The target is Peroxin-7 from the fungus Coemansia; in cells, this protein helps carry certain enzymes into peroxisomes. The sequence shown may be only one domain of it.

Target sequence: MALSETKRMARAHSAAVHSLAIDNIEHRYLLSTGADISIQLYDLNNFEQTATCSRQVAPTSQIAANTASTHTRLVSGIDWYPLDNGMFTTSSFDHTLRVWDAESMTEACQFDLESRVFSHCMSYTGGHALIAATDESAHIRLCDLRTGSFAQSLLAHHSGSMAAAWSPEQPFVLASGGIDGTLKLWDIRRADSQLCSFGHSGDSEASPSDSSSTAIGGSMVVEL

What does the binding site look like? It is a patch of loops and strand residues with three characters. One stretch, N24 to R28, offers greasy I25 beside acidic E26, with basic R28 close by. A second, Y81 to M87, has acidic D84 at its center. The third gathers acidic D101 and E103, small A108 and C109, and the pair L145 and R146. So the site is largely acidic, with greasy spots in between.

The binder is a small helical protein of 87 residues. Its second helix lies over the I25 and E26 stretch, its third helix carries a row of basic residues toward the acids, and its C-terminal tail, positions 80 to 87, runs among the remaining loops.

Starting binder: MSKTFTLEELRRMAEEAERLADSKDPEDRRRGAEIAREALIFIHDVLKYEGYRLSPEEREAYRQLMKRFRRAKKRLVGGAPRFIFLN

The predicted pose of the binder on its target:
């Protein structure tokens, strides 16, 4: 397929764009969000011609800032549900993670975290519907899409977490990253959950599982 | 052994799911939800893995059916996360 002369996205944000997501089903729908707190939805097959480029895509829907149903602070993350492009999620510095119906652009449910939510990660490979959400607290919350409630909390990074990711190969394995530069690996099915810890400073290597006691699960190959 | 559906079969399934959504009988509602779920899984797989081989008209037909099944499922199951979750 040959590209047209140019394709552009119509400007819809009044401030920096922080996150983008293209749906995993049709690869047709783009979500954007930014420092203006709005969420814009584009149909990438819906072109308009302008004087400055041969084609331009304008938003087909939005969640405008300062409406009753919108976030009140920076939207820090946005993702499509990987198995159904009728749903997407957002995380925000307003302490919430929200689930949206993409057809109506209305909120389907919301999870209230303790502090600013920095990111979230959904798994579609393990047959579970848990969202790992990172915030400034010492815990990573596992938000259950099926129930609309928290399923589990991991005592992870005492100064807060910046990132989390589910393993594509081992569906209940989660990696997490702390603000202090530490990395941890979890298997959420185990009573202890934590599999290992990696420290940037190097001083964390002293305690993975000293002595032959059975205190913590063994080493693992990281496959995230 | 995976079940496949023609567009005409999907249209009839959508009509049936919509009809069952009008029923108050819990068994009818469960059947309707399962019809919608099976159809949505099939349409998802077609659009994701075979969409590049479809004509624009065919892709749009599947997309419109996907919308019909989502709306029917929303009526059948209630509860926001459950109505759009494929499982």
């Amino acid at each position: 397929m040959a590209l047209s002369e140019t394709k552009r996205m119509a400007r819809a944000h009044s401030a920096a764009v922080h996150s983008l997501a293209i749906d995993n089903i049709e690869h047709r729908y783009l979500l954007s969000t930014g420092a203006d707190i709005s969420i814009q939805l584009y149909d990438l097959n819906n072109f308009e011609q302008t004087a400055t480029c041969s084609r331009q895509v304008a938003p087909t829907s939005q969640i405008a800032a300062n409406t009753a149903s919108t976030h009140t602070r920076l939207v820090s993350g946005i993702d499509w549900y990987p198995l159904d492009n009728g749903m997407f999620t957002t995380s925000s510095f307003d302490h919430t993670l929200r689930v949206w119906d993409a057809e109506s652009m209305t909120e389907a449910c919301q999870f209230d975290l303790e502090s600013r939510v920095f990111s979230h990660c959904m798994s579609y490979t393990g047959g579970h519907a848990l969202i790992a959400a990172t915030d400034e607290s010492a815990h990573i919350r596992l938000c259950d899409l099926r129930t609309g409630s928290f399923a589990q909390s991991l005592l992870a990074h005492h100064s807060g977490s910046m990132a989390a990711a589910w393993s594509p190969e081992q569906p209940f394995v989660l990696a997490s990253g702390g603000i202090d530069g530490t990395l941890k690996l979890w298997d959420i099915r185990r009573a202890d959950s934590q599999l290992c810890s990696f420290g940037h400073s190097g001083d964390s290597e002293a305690s993975p599982s000293d002595s032959s006691s059975t205190a913590i699960g063994g080493s693992m190959v990281v496959e995230l | 052994m995976s079940k496949t559906f023609t567009l005409e079969e999907l249209r009839r399934m959508a009509e049936e799911a919509e009809r069952l959504a009008d029923s108050k009988d819990p068994e009818d509602r469960r059947r309707g939800a399962e019809i919608a779920r099976e159809a949505l899984i099939f349409i998802h797989d077609v659009l994701k893995y075979e969409g590049y081989r479809l004509s624009p008209e065919e892709r749009e037909a599947y997309r419109q059916l996907m919308k019909r099944f989502r709306r029917a499922k929303k009526r059948l199951v209630g509860g926001a996360p459950r109505f759009i979750f494929l499982n």

Every structure and every outcome discussed here comes from a structure prediction model, not from a laboratory measurement, so whether any of these designs really binds is unknown. Each variant is built on the running best and compared with it.

Hypothetically, would R to S at position 70, in the third helix, make this binder worse at binding the target or better?

Prediction: worse, by a wide margin, so the starting design remains the running best. Binder R70 forms a salt bridge with target D84 and a hydrogen bond to N85. With S70, the model finds no placement it trusts. Serine is short and uncharged, so it probably cannot replace that pairing with an acid.

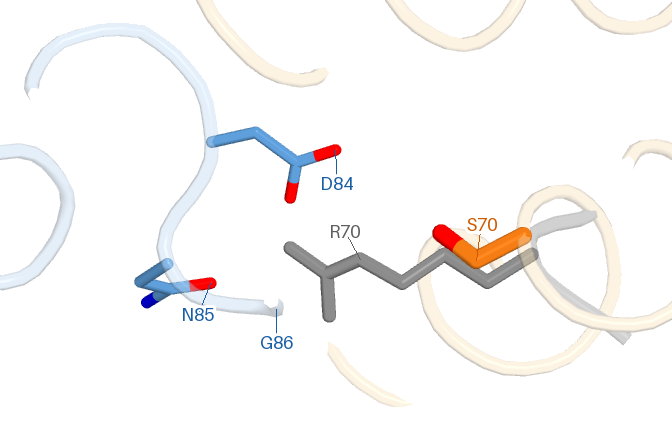
Close-up of R to S at position 70, laid onto the earlier design's pose, near target D84, N85 and G86; the old side chain is gray, the new one orange and the target blue. Only one of the repeated predictions is pictured each time, with dashes for its possible hydrogen bonds; the text goes by what most predictions agree on, which may be fewer bonds.

Does N to V at position 87, the last residue of the tail, reduce the binder's affinity for the target?

Prediction: no, it raises it, and this variant becomes the running best. Binder N87 only grazes target Y81 and R146, whereas V87 rests against Y81, L145 and R146. Nearby, binder F85 gains D84, G86 and D101 but loses R146, and I84 lets go of M87. A greasy side chain likely suits Y81 and L145 better than a polar one.

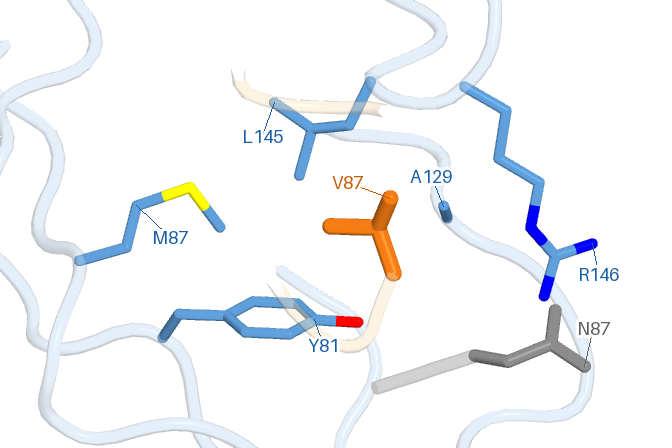
Close-up of N to V at position 87, with target Y81, L145 and R146 among the residues drawn.

True or false: with K to L at position 67 in the third helix and A to L at position 80 at the start of the tail, the binder no longer binds the target as well as the running best.

Prediction: true, it binds less well, and neither mutation is kept. L67 just reaches target E103, where K67 has no lasting contact. L80 gains V99, C109 and L145, but the whole pose shifts: P81 leaves A108, and F85 leaves G86 and M87. The new contacts may not repay those losses, and this pair cannot show which mutation is responsible.

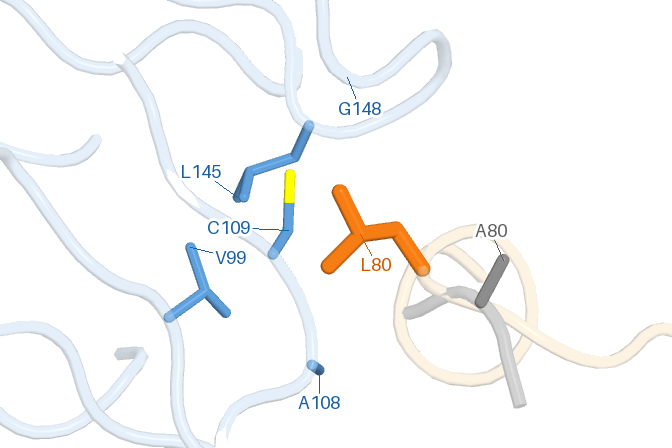
Close-up of A to L at position 80, from the variant that also changes position 67, near target V99, C109 and L145.

I would like to ask, if you don't mind, whether K to S at position 74 in the third helix, together with F to M at position 85 in the tail, is bad news for the binding of the binder.

Prediction: yes, it's very bad news, and the running best stands. K74 has a salt bridge with target D101, and S74 has no lasting contact. F85 sits against D84, G86, M87 and D101, and M85 holds none of them. The pose moves, and the backbone hydrogen bonds from L86 to Y81 and D84 disappear. Losing a charge opposite an acid probably hurts, but the two mutations are not separated here.

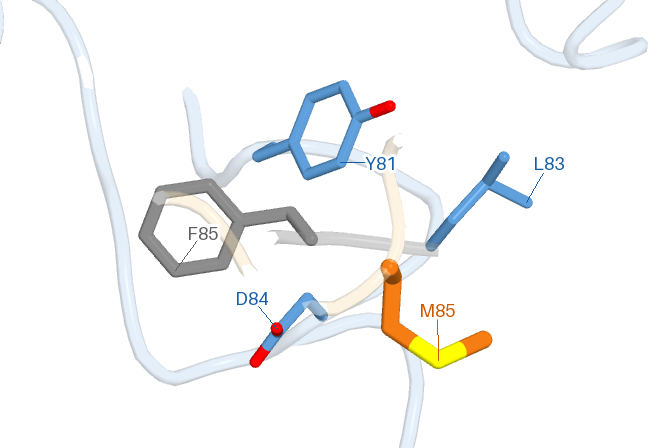
Close-up of F to M at position 85, with the old binder laid onto the new pose, near target Y81, L83 and D84.

Does the variant with R to W at position 63 in the third helix and P to W at position 81 in the tail weaken or strengthen the association of the binder with the target?

Prediction: it weakens it greatly, and both mutations are dropped. R63 pairs with target E26 and hydrogen-bonds to Y29, though it also lies near R28, a like charge. P81 nestles against A108 and C109. With both tryptophans, the model has no dependable pose to offer. Tryptophan is bulky and carries no charge to meet E26, which may matter, but the blame cannot be divided.

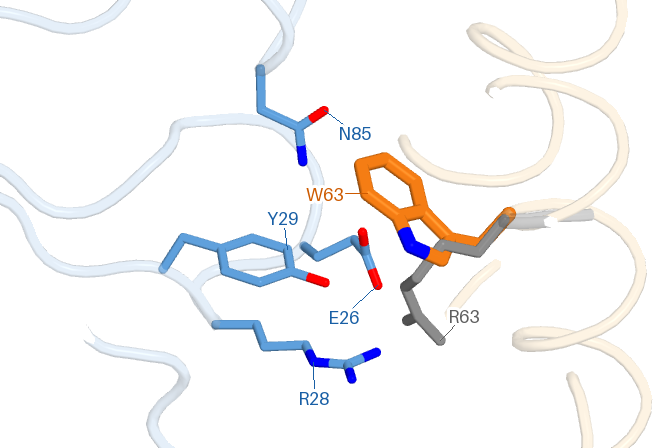
Close-up of R to W at position 63, near target E26, R28 and Y29.

Hypothetically, would R to L at position 70, made together with P to V at position 81, make this binder worse at binding the target or better?

Prediction: much worse, and the running best is unchanged. Once more R70 gives up its salt bridge with target D84 and its hydrogen bond to N85, while P81 gives up A108 and C109. The predicted complex loses its definition. Leucine is larger than serine but equally uncharged, so a missing positive charge is a plausible part of the trouble; the share due to V81 stays open.

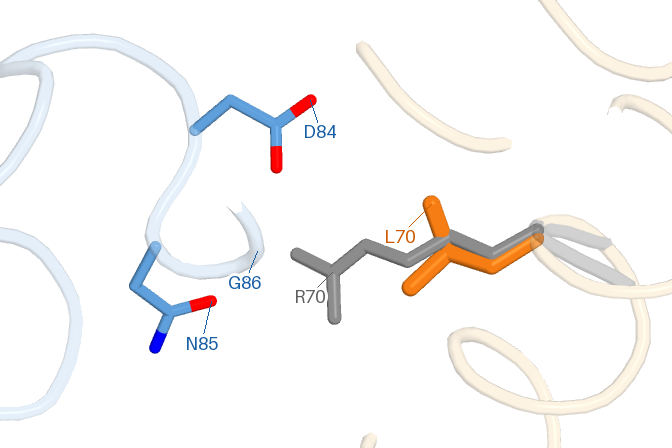
Close-up of R to L at position 70, laid onto the earlier design's pose, near target D84, N85 and G86.

Does the pair L to M at position 47, in the second helix, and L to M at position 86, in the tail, reduce the binder's affinity for the target?

Prediction: yes, it reduces it sharply, and neither methionine is carried forward. M47 still touches target E26, as L47 does. L86, however, contacts D84 and makes backbone hydrogen bonds to Y81 and D84, all absent with M86. F85 also loses G86 and D101, and V87 loses Y81. The visible damage is in the tail, though that does not clear M47.

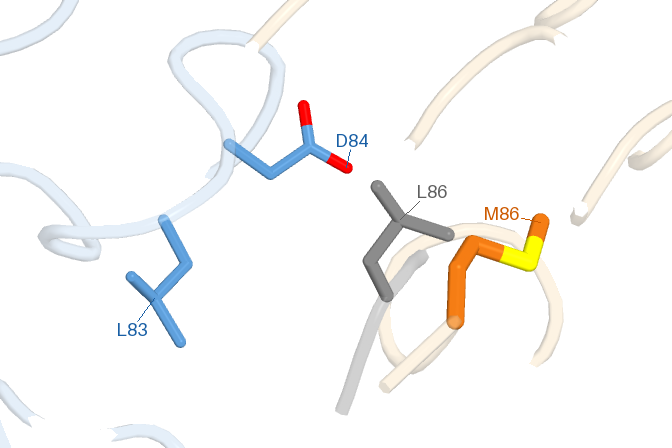
Close-up of L to M at position 86, near target L83 and D84.

True or false: with H to R at position 44, in the second helix, the binder no longer binds the target as well as the running best.

Prediction: false; it binds just as well, and with no gain the mutation is not adopted. H44 lies against target I25 and D84, with a hydrogen bond to D84. R44 keeps I25 and hydrogen-bonds instead to the backbone of L83. One polar contact seems to stand in for another.

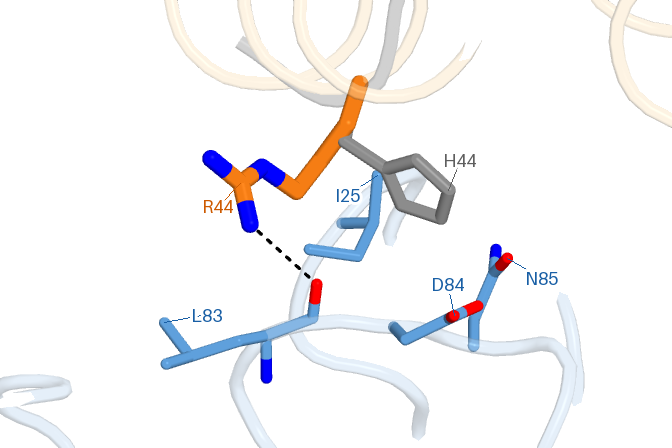
Close-up of H to R at position 44, near target I25, L83 and D84.

I would like to ask, if you don't mind, whether H to Q at position 44, combined with V to L at position 87, is bad news for the binding of the binder.

Prediction: yes, it's bad news, and the running best stays put. Q44 keeps I25 and D84 and adds a hydrogen bond to the backbone of N85. L87 is left merely brushing R146, where V87 also meets Y81 and L145, and the backbone hydrogen bonds of L86 vanish. Perhaps the larger leucine fits less well at the tail's end, but the pair leaves that unproven.

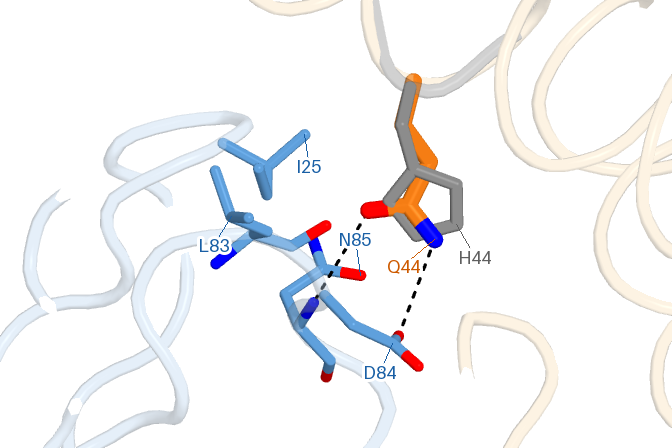
Close-up of H to Q at position 44, near target I25, D84 and N85.

Does the variant with A to L at position 80, this time alone, weaken or strengthen the association of the binder with the target?

Prediction: it weakens it, and A80 stays. Neither A80 nor L80 has a lasting contact with the target. The one recorded change is next door, where V87 no longer touches L145. The bulkier side chain may disturb the tail, but the contacts explain little.

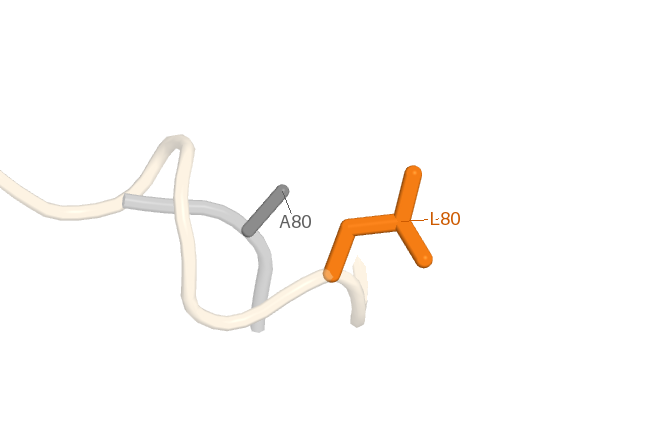
Close-up of A to L at position 80, with no target residue near enough to be drawn.

Hypothetically, would P to A at position 81 make this binder worse at binding the target or better?

Prediction: worse, so P81 remains in the running best. P81 sits against target A108 and C109; A81 only skims L145 and R146. The pose shifts, F83 picks up D101 and A108, and I84 picks up L145, yet F85 loses M87 and D101. Alanine is smaller, and probably fills this spot less well.

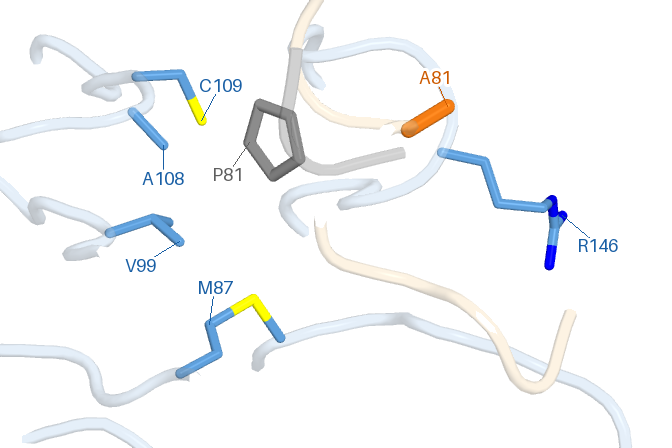
Close-up of P to A at position 81, with target A108, C109 and R146 among the residues drawn.

Does L to N at position 47 reduce the binder's affinity for the target?

Prediction: yes, it reduces it drastically, and L47 is retained. L47 lies against target E26, and with N47 the model cannot settle on a credible pose. Asparagine is polar where leucine is greasy, which may count against it here.

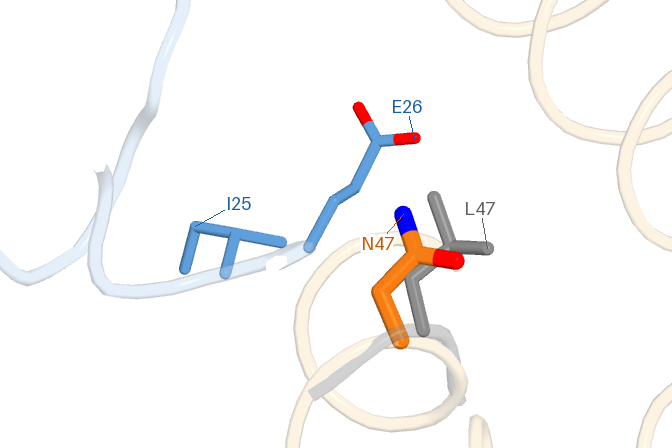
Close-up of L to N at position 47, laid onto the earlier design's pose, near target I25 and E26.

True or false: with H to R at position 44 and K to L at position 67, the binder no longer binds the target as well as the running best.

Prediction: false; it binds better now, and both mutations join V87 in the new running best. R44 touches target I25 and L83 and hydrogen-bonds to the backbone of L83, while L67 lightly meets E103. Elsewhere, binder E60 gains a salt bridge with R28 and K74 one with E103, at the cost of a backbone hydrogen bond from L86 to Y81. The added charge pairs may help. R44 alone makes no difference, so L67 or the combination seems to matter, but L67 is never seen alone.

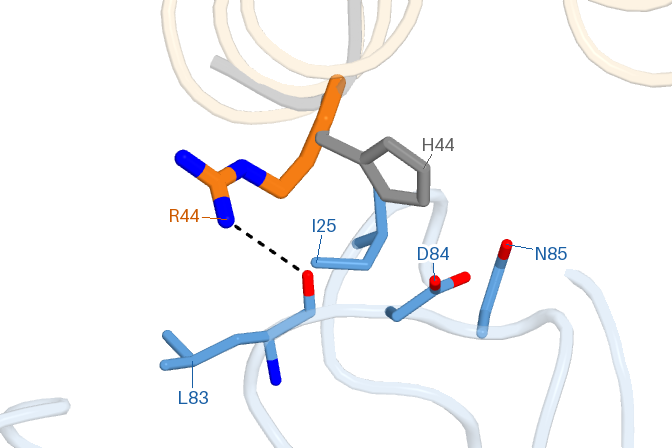
Close-up of H to R at position 44, from the variant that also changes position 67, near target I25, L83 and D84.

I would like to ask, if you don't mind, whether K to Y at position 48 in the second helix, together with R to V at position 63 in the third, is bad news for the binding of the binder.

Prediction: yes, it's very bad news, and the running best holds. K48 rests on target I25, while Y48 turns up against Y81 and D84. R63 touches E26 and hydrogen-bonds to Y29, but V63 meets only I25. The binder takes a different pose altogether. Both mutations remove a positive charge near E26, a likely handicap, though neither is isolated.

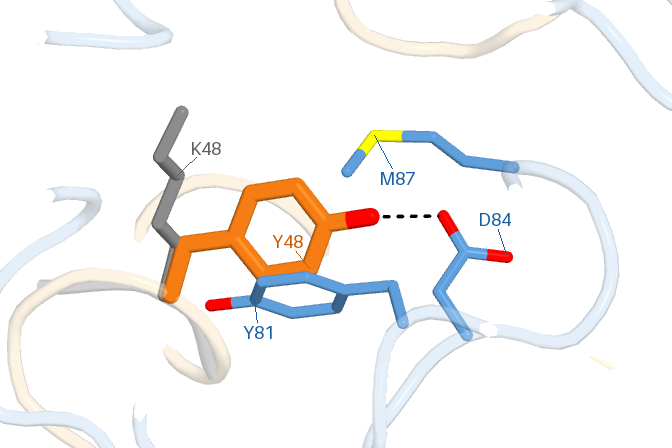
Close-up of K to Y at position 48, with the old binder laid onto the new pose, near target Y81, D84 and M87.

Does the L to I variant at position 47 weaken or strengthen the association of the binder with the target?

Prediction: it weakens it severely, and L47 stays. I47 keeps E26 and even adds I25, so its own contacts do not explain the fall. The losses lie in the tail: F85 leaves D101, and L86 gives up its contact and backbone hydrogen bond with D84. Isoleucine is as greasy as leucine but differently shaped, so shape may matter here.

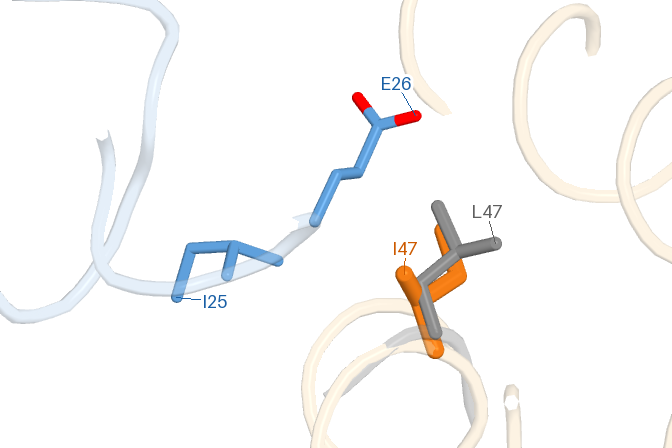
Close-up of L to I at position 47, near target I25 and E26.

Hypothetically, would K to Q at position 48 make this binder worse at binding the target or better?

Prediction: far worse, and K48 is kept. K48 lies along target I25; with Q48, no reliable pose emerges. Glutamine is shorter and uncharged, and either difference could be the cause.

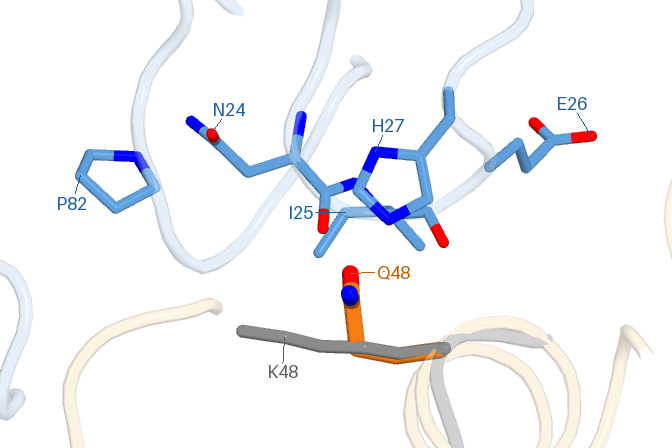
Close-up of K to Q at position 48, laid onto the earlier design's pose, near target N24, I25 and E26.

The overall best is therefore the design carrying R44, L67 and V87. It is predicted to bind far better than the starting binder, through an interface the model places with confidence.

Final binder: MSKTFTLEELRRMAEEAERLADSKDPEDRRRGAEIAREALIFIRDVLKYEGYRLSPEEREAYRQLMLRFRRAKKRLVGGAPRFIFLV

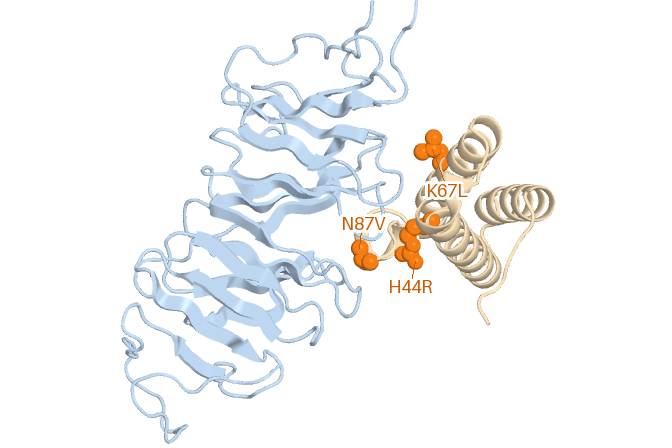
The whole final complex, with the target pale blue, the binder pale orange and the side chains that differ from the start shown as orange spheres.

What, then, does this target want from a binder? The predictions favor positive charge facing its acids. R70 opposite D84 is the clearest case: serine alone is predicted to be ruinous, and leucine, in a pair, fares no better. R71 and K74 meet D101 and E103 in the same way, but R71 is never varied and K74 only alongside F85. R63, beside E26 and Y29, also looks worth keeping, though it too changes only in pairs.

Over I25 and E26, the predictions favor leucine at 47, where asparagine and even isoleucine alone do badly, and lysine at 48, where glutamine does. Position 44 is more tolerant: histidine and arginine perform alike on their own.

In the tail, they favor a compact, greasy valine at 87 over asparagine, proline at 81 over alanine, and a small alanine at 80 over leucine. F85 and L86 appear to anchor the D84 loop, but their methionine variants come with partners, so that lesson is tentative. Avoid, above all, removing charge opposite D84, and be wary of adding bulk at position 80, even where the new side chain seems to find contacts of its own.